Scientist: How does a nanobody hold a surface where arginines and glutamates lie among small nonpolar side chains and exposed backbone? That is the problem posed by this site on the UPF0125 protein SBBP1_490005, from unclassified Burkholderiales.

The target sequence, possibly one domain, is: MSAIDRIRVTVVYALAQHQWEVPVAVEAGASVQAAIDRSGLLEALPELRSRVLEVGIFHRRCSLDAQVRDGDLIEIYRPLQIDPKQARRLRAAAKDVRRRTPAGRP

The starting nanobody is: EVQLVESGGGLVQAGGSLGLSCSASGLTSSIEPMGWYRQAPGKQREFVARIFDNGTTLYADTVKGRFTISRDNAKNTVYLQMNSLKPEDTAVYYCSSETDYFEEYWGQGTLVTVSS

The predicted pose of the binder on its target:
């Protein structure tokens, strides 16, 4: 395989009692959808396959077509409001990723 | 180059347990995700489990709660503990690894047969 511009992102999905934080490699220019597809979360979590996913990068909503950048934290939101405990876990995960690979999105 | 070798397959009765292992050689980094897939006769290969460098694990819904994936980074080895086996788990089990450059490496497979 020839060397291609690769970036690493993290896909996070949090439920009341479980959180997945999945590191993913994608091509530069890849979409949020592409990162989620490569994460394996859709293979592991059937409930995600049949829903219209609501997503964000570093706590800001975006479309599935949005382009990701190296070090981005991609969040898949539940359709229901997240309780305060889960919100704290998601914020902690975002903090750790941002500390390692600060994101600058215009 | 990268080589993956599975072992531990065999014949087991329903309700039994079996442990698989996969030794990797030629990897340039211990951060690559590793996993297991399986293929039953006449069916497409399907995902079973994956473990990432940060310890995160993923499981197919059909094996969740029964199978456990783990890794020993010092030995470049990934394990699959299979409990409460069912005849539907009969398949050739393949170890896999995928590099950050989307290169996929596969072992030759190990057969697991679960008799009723």
């Amino acid at each position: 395989m020839s060397a291609i511009d690769r970036i690493r992102v993290t896909v996070v999905y949090a439920l009341a009692q479980h959180q997945w934080e999945v590191p993913v490699a994608v091509e530069a220019g890849a979409s949020v959808q592409a990162a989620i597809d490569r994460s394996g979360l859709l293979e592991a979590l059937p409930e995600l396959r049949s829903r219209v996913l609501e997503v964000g990068i570093f706590h800001r909503r975006c479309s599935l077509d949005a382009q990701v950048r190296d070090g981005d934290l991609i969040e898949i939101y539940r359709p229901l409001q997240i309780d305060p405990k889960q919100a704290r876990r998601l914020r902690a995960a975002a903090k750790d990723v941002r500390r390692r690979t600060p994101a600058g999105r215009p | 180059e990268v080589q993956l070798v599975e072992s531990g397959g065999g014949l087991v009765q329903a309700g039994g347990s079996l442990g698989l292992s996969c030794s990797a050689s030629g990897l340039t980094s211990s951060i690559e995700p590793m996993g297991w897939y399986r293929q039953a006769p006449g069916k497409q290969r399907e995902f079973v489990a994956r473990i990432f460098d940060n310890g995160t694990t993923l499981y197919a819904d059909t094996v969740k709660g029964r199978f456990t994936i783990s890794r020993d980074n010092a030995k470049n080895t990934v394990y699959l503990q299979m409990n409460s086996l069912k005849p539907e788990d009969t398949a050739v089990y393949y170890c896999s690894s995928e590099t950050d450059y989307f290169e996929e490496y596969w072992g030759q497979g190990t057969l697991v047969t679960v008799s009723s």

Colleague: All structures and binding effects here are computed, not measured, and numbering is sequential rather than by an antibody scheme. Initially, the binder's CDR2 lies along the target strand around Glu21 to Pro23 and reaches Glu43 on a helix. CDR3 meets the target's Arg6, Arg8 and Arg38.

Scientist: Were the binder to carry Asn54Val + Glu98Asp, how would it fare against the starting design?

Colleague: Likely far worse, with no dependable pose. In CDR2, Asn54 hydrogen-bonds to the backbone of target Glu21, which valine's side chain cannot do. In CDR3, the shorter aspartate may miss Glu98's salt bridge to target Arg38. Either could be responsible.

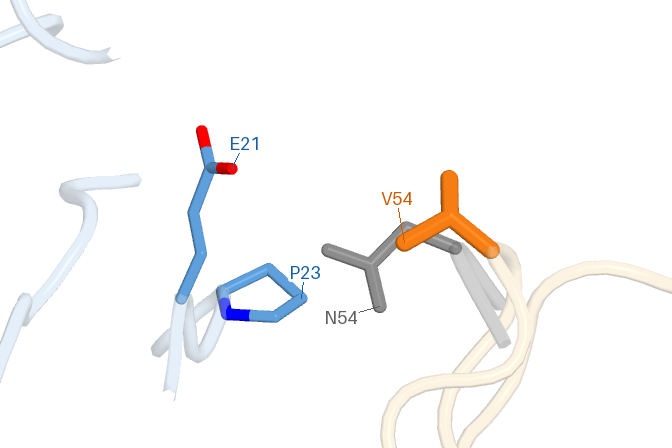
Asn54Val overlaid on the earlier pose near Glu21 and Pro23, with the old side chain gray, the new one orange and target residues blue. Throughout, dashed lines are the polar contacts of just the one model drawn; a bond that most other predictions lack is treated as absent in the text.

Scientist: Would you expect Pro33Ala + Phe102Glu to bind less well than the running best?

Colleague: Yes, much weaker binding is predicted, and the pose is uncertain. Pro33 in CDR1 has no stable contact, but Phe102 in CDR3 rests against target Arg6, Ala25, Val26, Glu27 and Arg38. A carboxylate may suit that partly nonpolar patch poorly, though losing proline could also loosen CDR1.

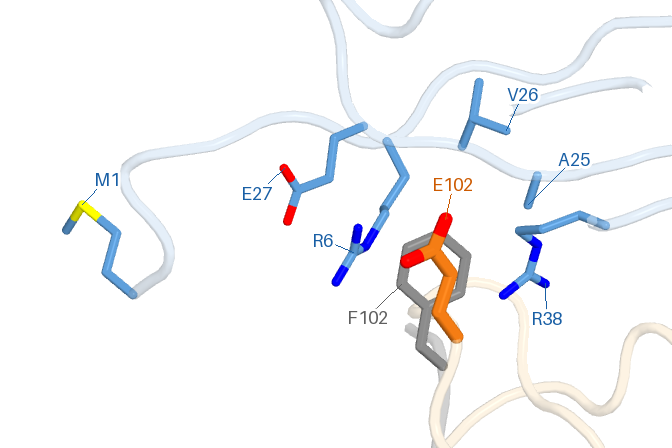
Phe102Glu with target Arg6, Ala25, Val26, Glu27 and Arg38.

Scientist: Suppose Thr57Lys + Glu104Arg were present. Would this be a poorer binder?

Colleague: No, it is predicted to be about as good. Thr57 in CDR2 only grazes target Trp20, and lysine makes no lasting contact. Neither side chain at CDR3 position 104 engages the target here. The binder's Asp100 switches its salt bridge from target Arg8 to Arg6, perhaps an even trade.

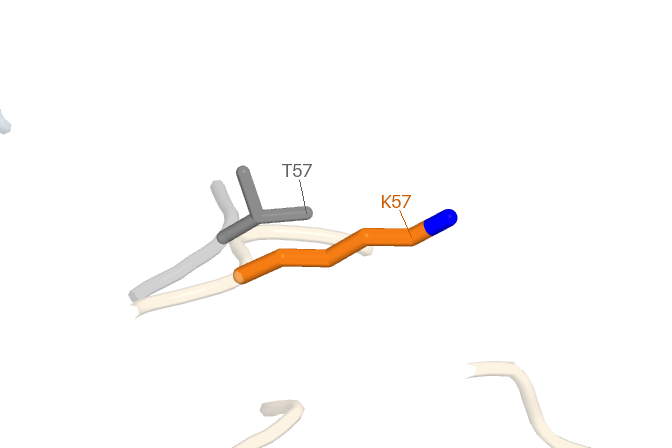
Thr57Lys, with no target residue near enough to draw.

Scientist: Is Pro33Ala + Asn54Val a neutral change?

Colleague: No, it is predicted to be detrimental, and the binder cannot be placed reliably. Valine again gives up the hydrogen bond to target Glu21, while alanine relaxes proline's constraint on CDR1. Their effects cannot be separated.

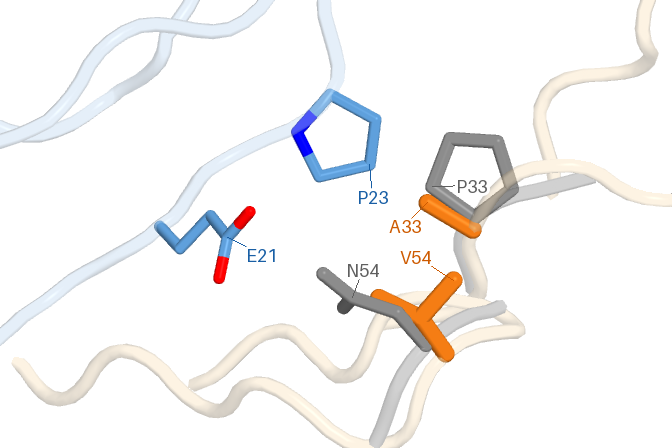
Pro33Ala + Asn54Val overlaid on the earlier pose, with target Glu21 and Pro23.

Scientist: Is Asp100Leu + Phe102Leu likely to gain or lose affinity?

Colleague: Likely to gain, so this becomes the running best. Asp100's backbone hydrogen bond to target Arg6 and salt bridge to Arg8 give way to a light touch by leucine on Arg6 and Ala25. Leu102 just brushes target Arg38, where phenylalanine packed broadly. These sparser contacts do not explain the gain.

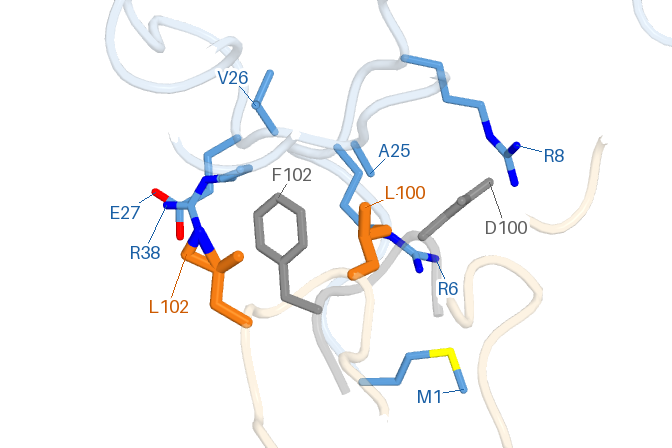
Asp100Leu + Phe102Leu with target Arg6, Arg8, Ala25, Val26, Glu27 and Arg38.

Scientist: Is Asn54Val + Leu100Asp better, worse or the same as that new running best?

Colleague: Far worse in the predictions, with no trustworthy pose. Asn54, now simply resting on target Pro23, loses its polar group, and a charge replaces the leucine beside target Arg6 and Ala25. Disturbing both loops may leave too little to settle the binder.

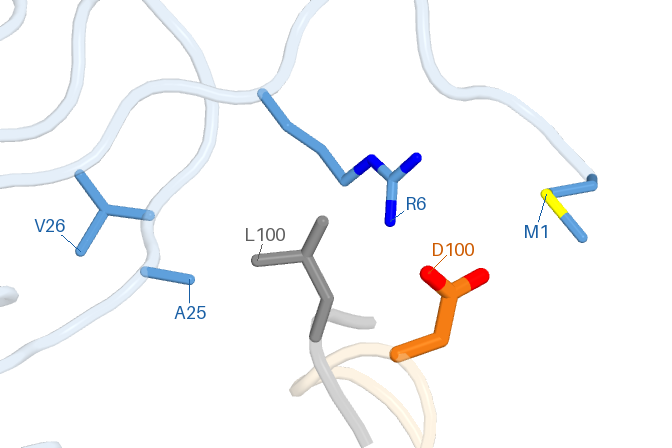
Leu100Asp overlaid on the earlier pose, near target Arg6, Ala25 and Val26.

Scientist: How would the binder fare with Leu100Asp alone?

Colleague: Likely worse than the running best. Aspartate skims target Arg6, forms no salt bridge and loses leucine's touch on Ala25. This isolates a contribution from Leu100, plausibly because a carboxylate is costly to strip of water without a good partner. It also suggests that valine deepened the previous round's loss.

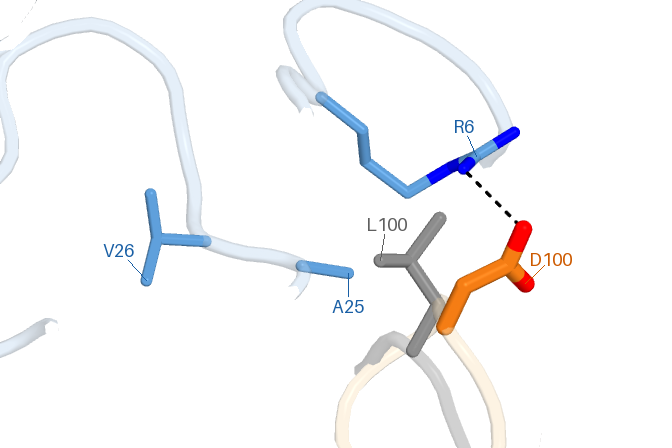
Leu100Asp with target Arg6, Ala25 and Val26.

Scientist: Should we anticipate weaker binding from Arg50Val + Thr56Ile?

Colleague: Yes, far weaker binding is anticipated, with no settled pose. These CDR2 mutations remove Arg50's salt bridge to target Glu43 and Thr56's hydrogen bond to the backbone of target Glu21. Hydrocarbon side chains can replace neither, so the loop probably loses its polar anchoring.

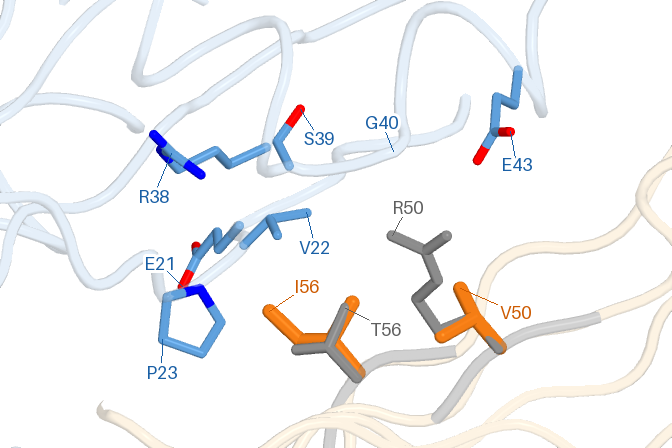
Arg50Val + Thr56Ile overlaid on the earlier pose, with target Glu21 to Pro23, Arg38 to Gly40, and Glu43.

Scientist: Suppose we have Phe52Arg + Asn54His. Does the binder get poorer?

Colleague: Yes, much poorer by prediction, and its placement is unreliable. In CDR2, Phe52 lies against target Val22 and Pro23, and Asn54 against Pro23. Arginine brings a long, charged chain to that nonpolar stretch, near target Arg38, and histidine adds bulk. Repulsion or crowding is plausible.

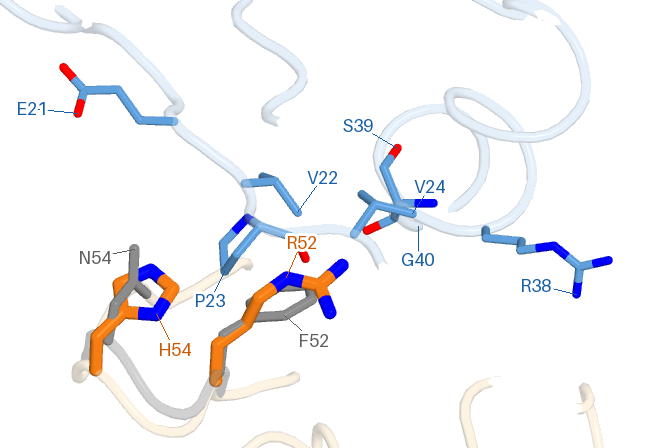
Phe52Arg + Asn54His overlaid on the earlier pose, with target Glu21 to Val24 and Arg38 to Gly40.

Scientist: Is Asn54Val + Glu104Arg neutral for binding?

Colleague: No, it is predicted to be beneficial, and both mutations join the running best. Val54 keeps the contact with target Pro23, and Arg104 forms a salt bridge to target Glu43 where glutamate made no contact. The pose shifts: the binder's Ile31 meets Arg6, Pro33 meets Arg38, and Phe52 trades Pro23 for Val24, while Thr56 loses its hydrogen bond to Glu21. Each mutation appeared earlier without a gain, so their value seems to depend on the surrounding sequence.

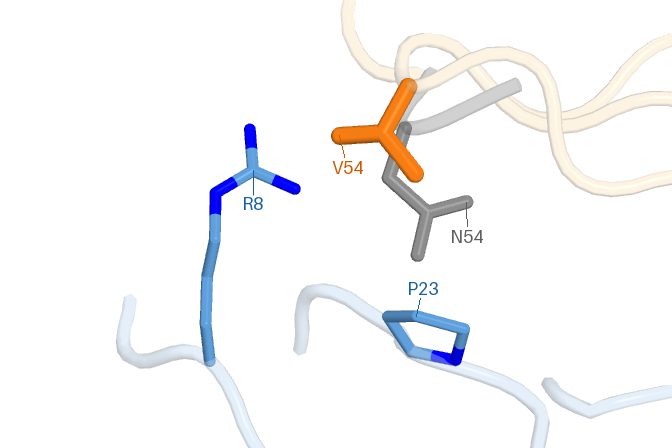
Asn54Val with the old binder overlaid on the new pose, near target Arg8 and Pro23.

Scientist: In this pose, would Leu100Asp gain or lose affinity?

Colleague: It would likely lose a great deal. Leu100 now nestles among target Ile4, Arg6, Ala25, Val26 and Arg38, whereas aspartate only grazes Arg6. The larger penalty fits the loss of more extensive packing. Despite its arginines, this patch appears to prefer hydrocarbon, which can lie along their aliphatic stems.

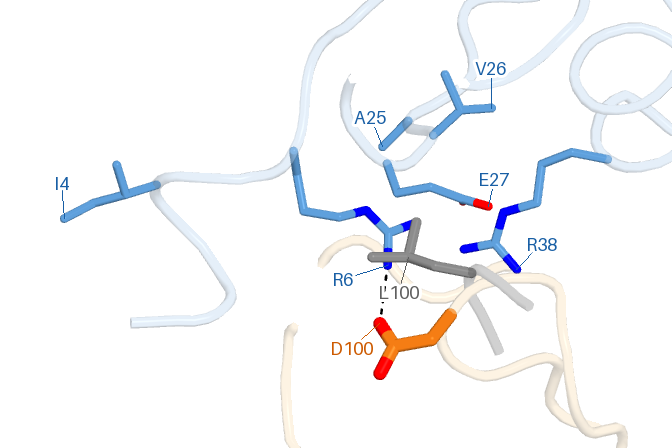
Leu100Asp with target Ile4, Arg6, Ala25, Val26, Glu27 and Arg38.

Scientist: Is Phe52Asn better, worse or the same as the running best?

Colleague: Better, the predictions say, and it is carried forward. Phenylalanine sits against target Val22, Val24, Arg38 and Ser39, while asparagine makes a hydrogen bond to the backbone of Pro23. A compact amide that satisfies an exposed backbone group seems worth more here than the ring's broad contact.

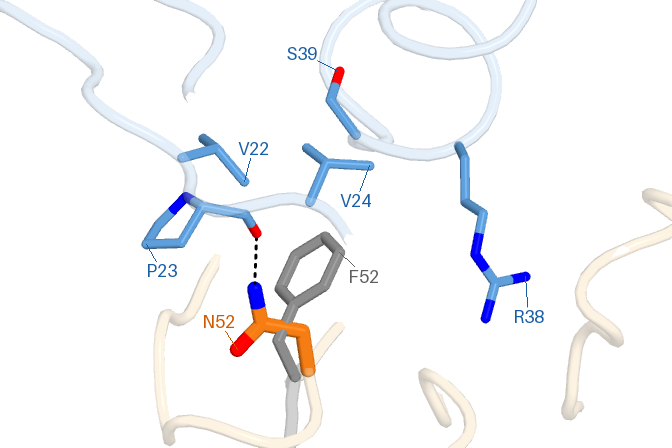
Phe52Asn with target Val22, Pro23, Val24, Arg38 and Ser39.

Scientist: Were the binder to carry Leu27Ile + Leu102Phe, how would it compare?

Colleague: Likely on par, so the running best stays. Position 27 in CDR1 makes no sustained contact either way. Leu102 leans on target Arg38, and phenylalanine extends that to Ala34 and Asp37 without evident benefit. Either hydrophobic side chain appears adequate.

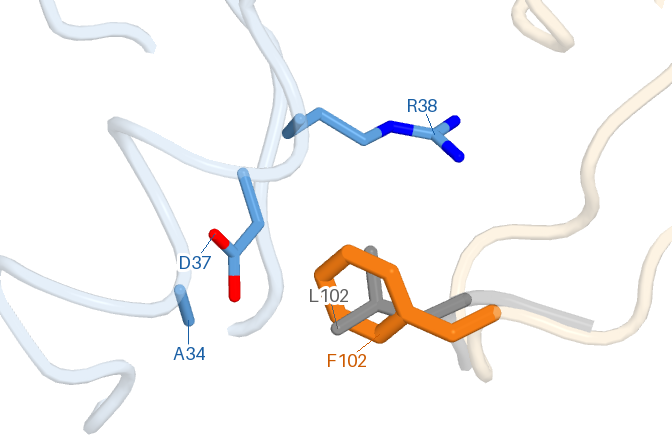
Leu102Phe with target Ala34, Asp37 and Arg38.

Scientist: Would you expect Arg50Val + Leu100Gln to bind less well?

Colleague: Yes, weaker binding is expected. Arg50 now hydrogen-bonds to the backbone of target Arg38 and touches Gly40, whereas valine offers only packing against Gly40 and Glu43. Gln100 abandons leucine's patch. As the pose shifts, the binder's Tyr37 loses target Glu43 and its Asp53 loses Arg8. New contacts, from Pro33 to target Gly40 and from Asn52 to Ser39, apparently fail to compensate.

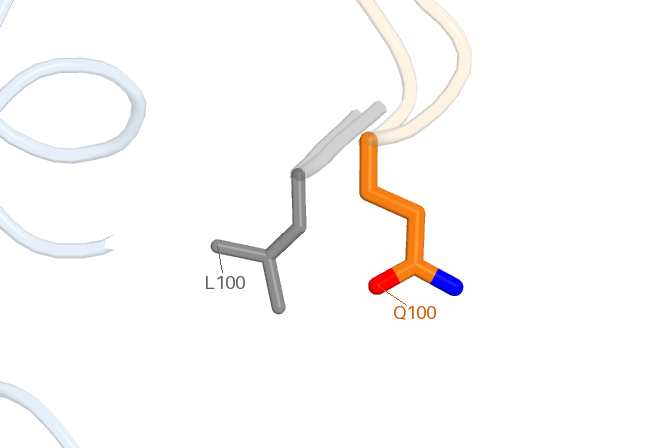
Leu100Gln with the old binder overlaid on the new pose and no target residue near enough to draw.

Scientist: Suppose Ser29Gly + Asn52Phe were present. Would the binder be poorer?

Colleague: Yes, it is modelled as poorer. Glycine removes the hydrogen bond from Ser29 in CDR1 to target Arg6. Phenylalanine regains its old packing but forfeits the bond to the backbone of target Pro23. That agrees with the earlier preference for Asn52, leaving serine's own share uncertain.

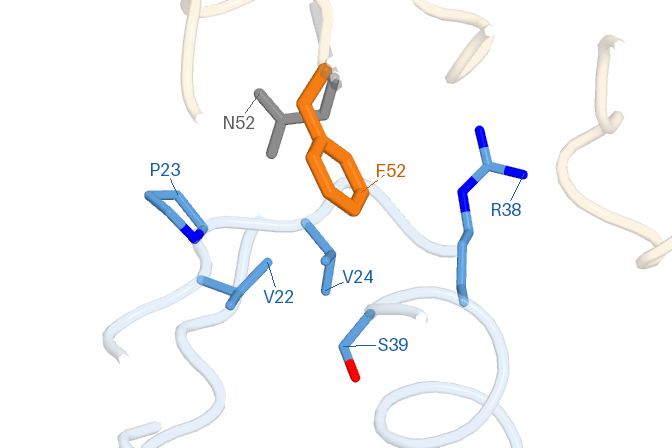
Asn52Phe with target Val22, Pro23, Val24, Arg38 and Ser39.

Scientist: Is Thr28Asp a neutral change?

Colleague: Yes, predicted neutral, and it is not kept. Neither side chain at this CDR1 position holds onto the target. The binder's Glu32 gains a salt bridge to target Arg6, which may add little if it remains exposed to water.

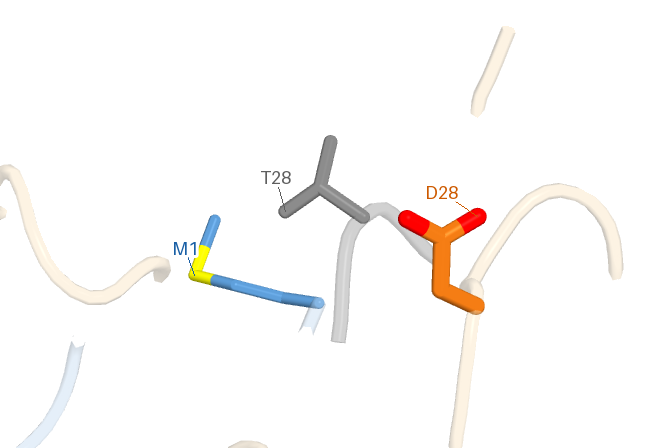
Thr28Asp with the old binder overlaid on the new pose, near target Met1.

Scientist: Is Leu58Asp likely to gain or lose affinity?

Colleague: Likely to lose heavily, with no credible pose. Leu58 in CDR2 covers target Gly40, Leu41 and Ala44. That nonpolar surface offers a carboxylate no charged partner, so aspartate probably sacrifices packing and resists burial.

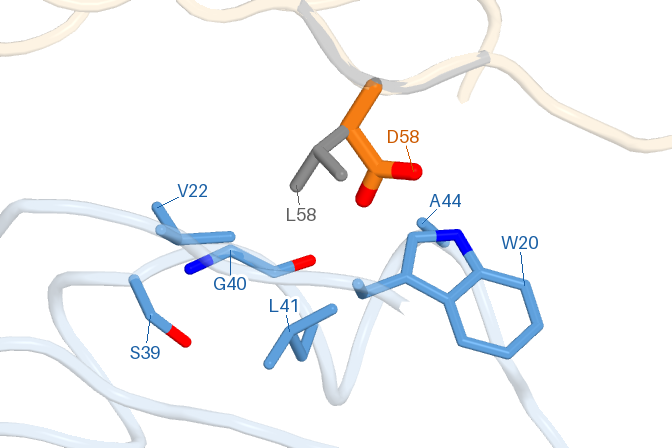
Leu58Asp overlaid on the earlier pose, with target Trp20, Val22, Ser39, Gly40, Leu41 and Ala44.

Scientist: And is Arg104Glu better, worse or the same?

Colleague: Worse, as computed. The salt bridge to target Glu43 disappears, and glutamate, carrying the same charge as that partner, finds no other contact. This single reversal supports a contribution from Arg104 itself in this pose.

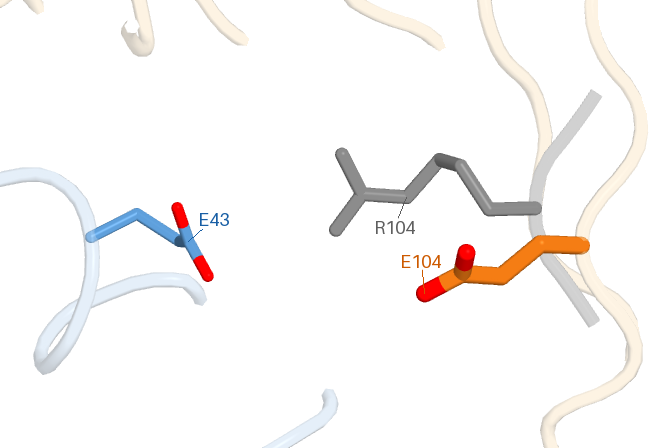
Arg104Glu with target Glu43.

Scientist: Which design comes out best overall?

Colleague: The one carrying Phe52Asn + Asn54Val + Asp100Leu + Phe102Leu + Glu104Arg. It is predicted to bind far better than the start, with a confidently modelled interface.

Its sequence is: EVQLVESGGGLVQAGGSLGLSCSASGLTSSIEPMGWYRQAPGKQREFVARINDVGTTLYADTVKGRFTISRDNAKNTVYLQMNSLKPEDTAVYYCSSETLYLERYWGQGTLVTVSS

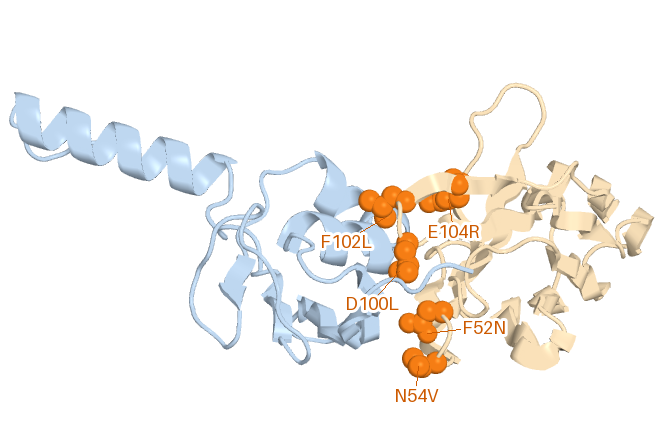
The whole final complex, with the target pale blue, the binder pale orange and side chains that differ from the start as orange spheres.

Scientist: So what does this target want from a binder?

Colleague: The predictions favor hydrophobic side chains on two target patches: Leu58 over Gly40, Leu41 and Ala44, and Leu100 among Arg6, Ala25, Val26 and Arg38. They favor a compact hydrogen-bonding Asn52 against the backbone of target Pro23, and a positive Arg104 facing target Glu43, which the framework's Tyr37 and Phe47 also contact. Single mutations support each of those choices at 52, 58, 100 and 104.

Less certainly, they favor keeping Arg50, which joins the binder's backbone at 98 and 99 in hydrogen-bonding to target Arg38, and Ser29, which bonds to target Arg6. Leucine or phenylalanine serves at 102, while Val54 appears only in a combined gain and is never shown to help alone.

They disfavor aspartate at 58 or 100, glutamate at 104 in the final pose, and phenylalanine or, more tentatively, arginine at 52. Above all, they argue against placing an acid on a hydrophobic patch merely because target arginines are nearby.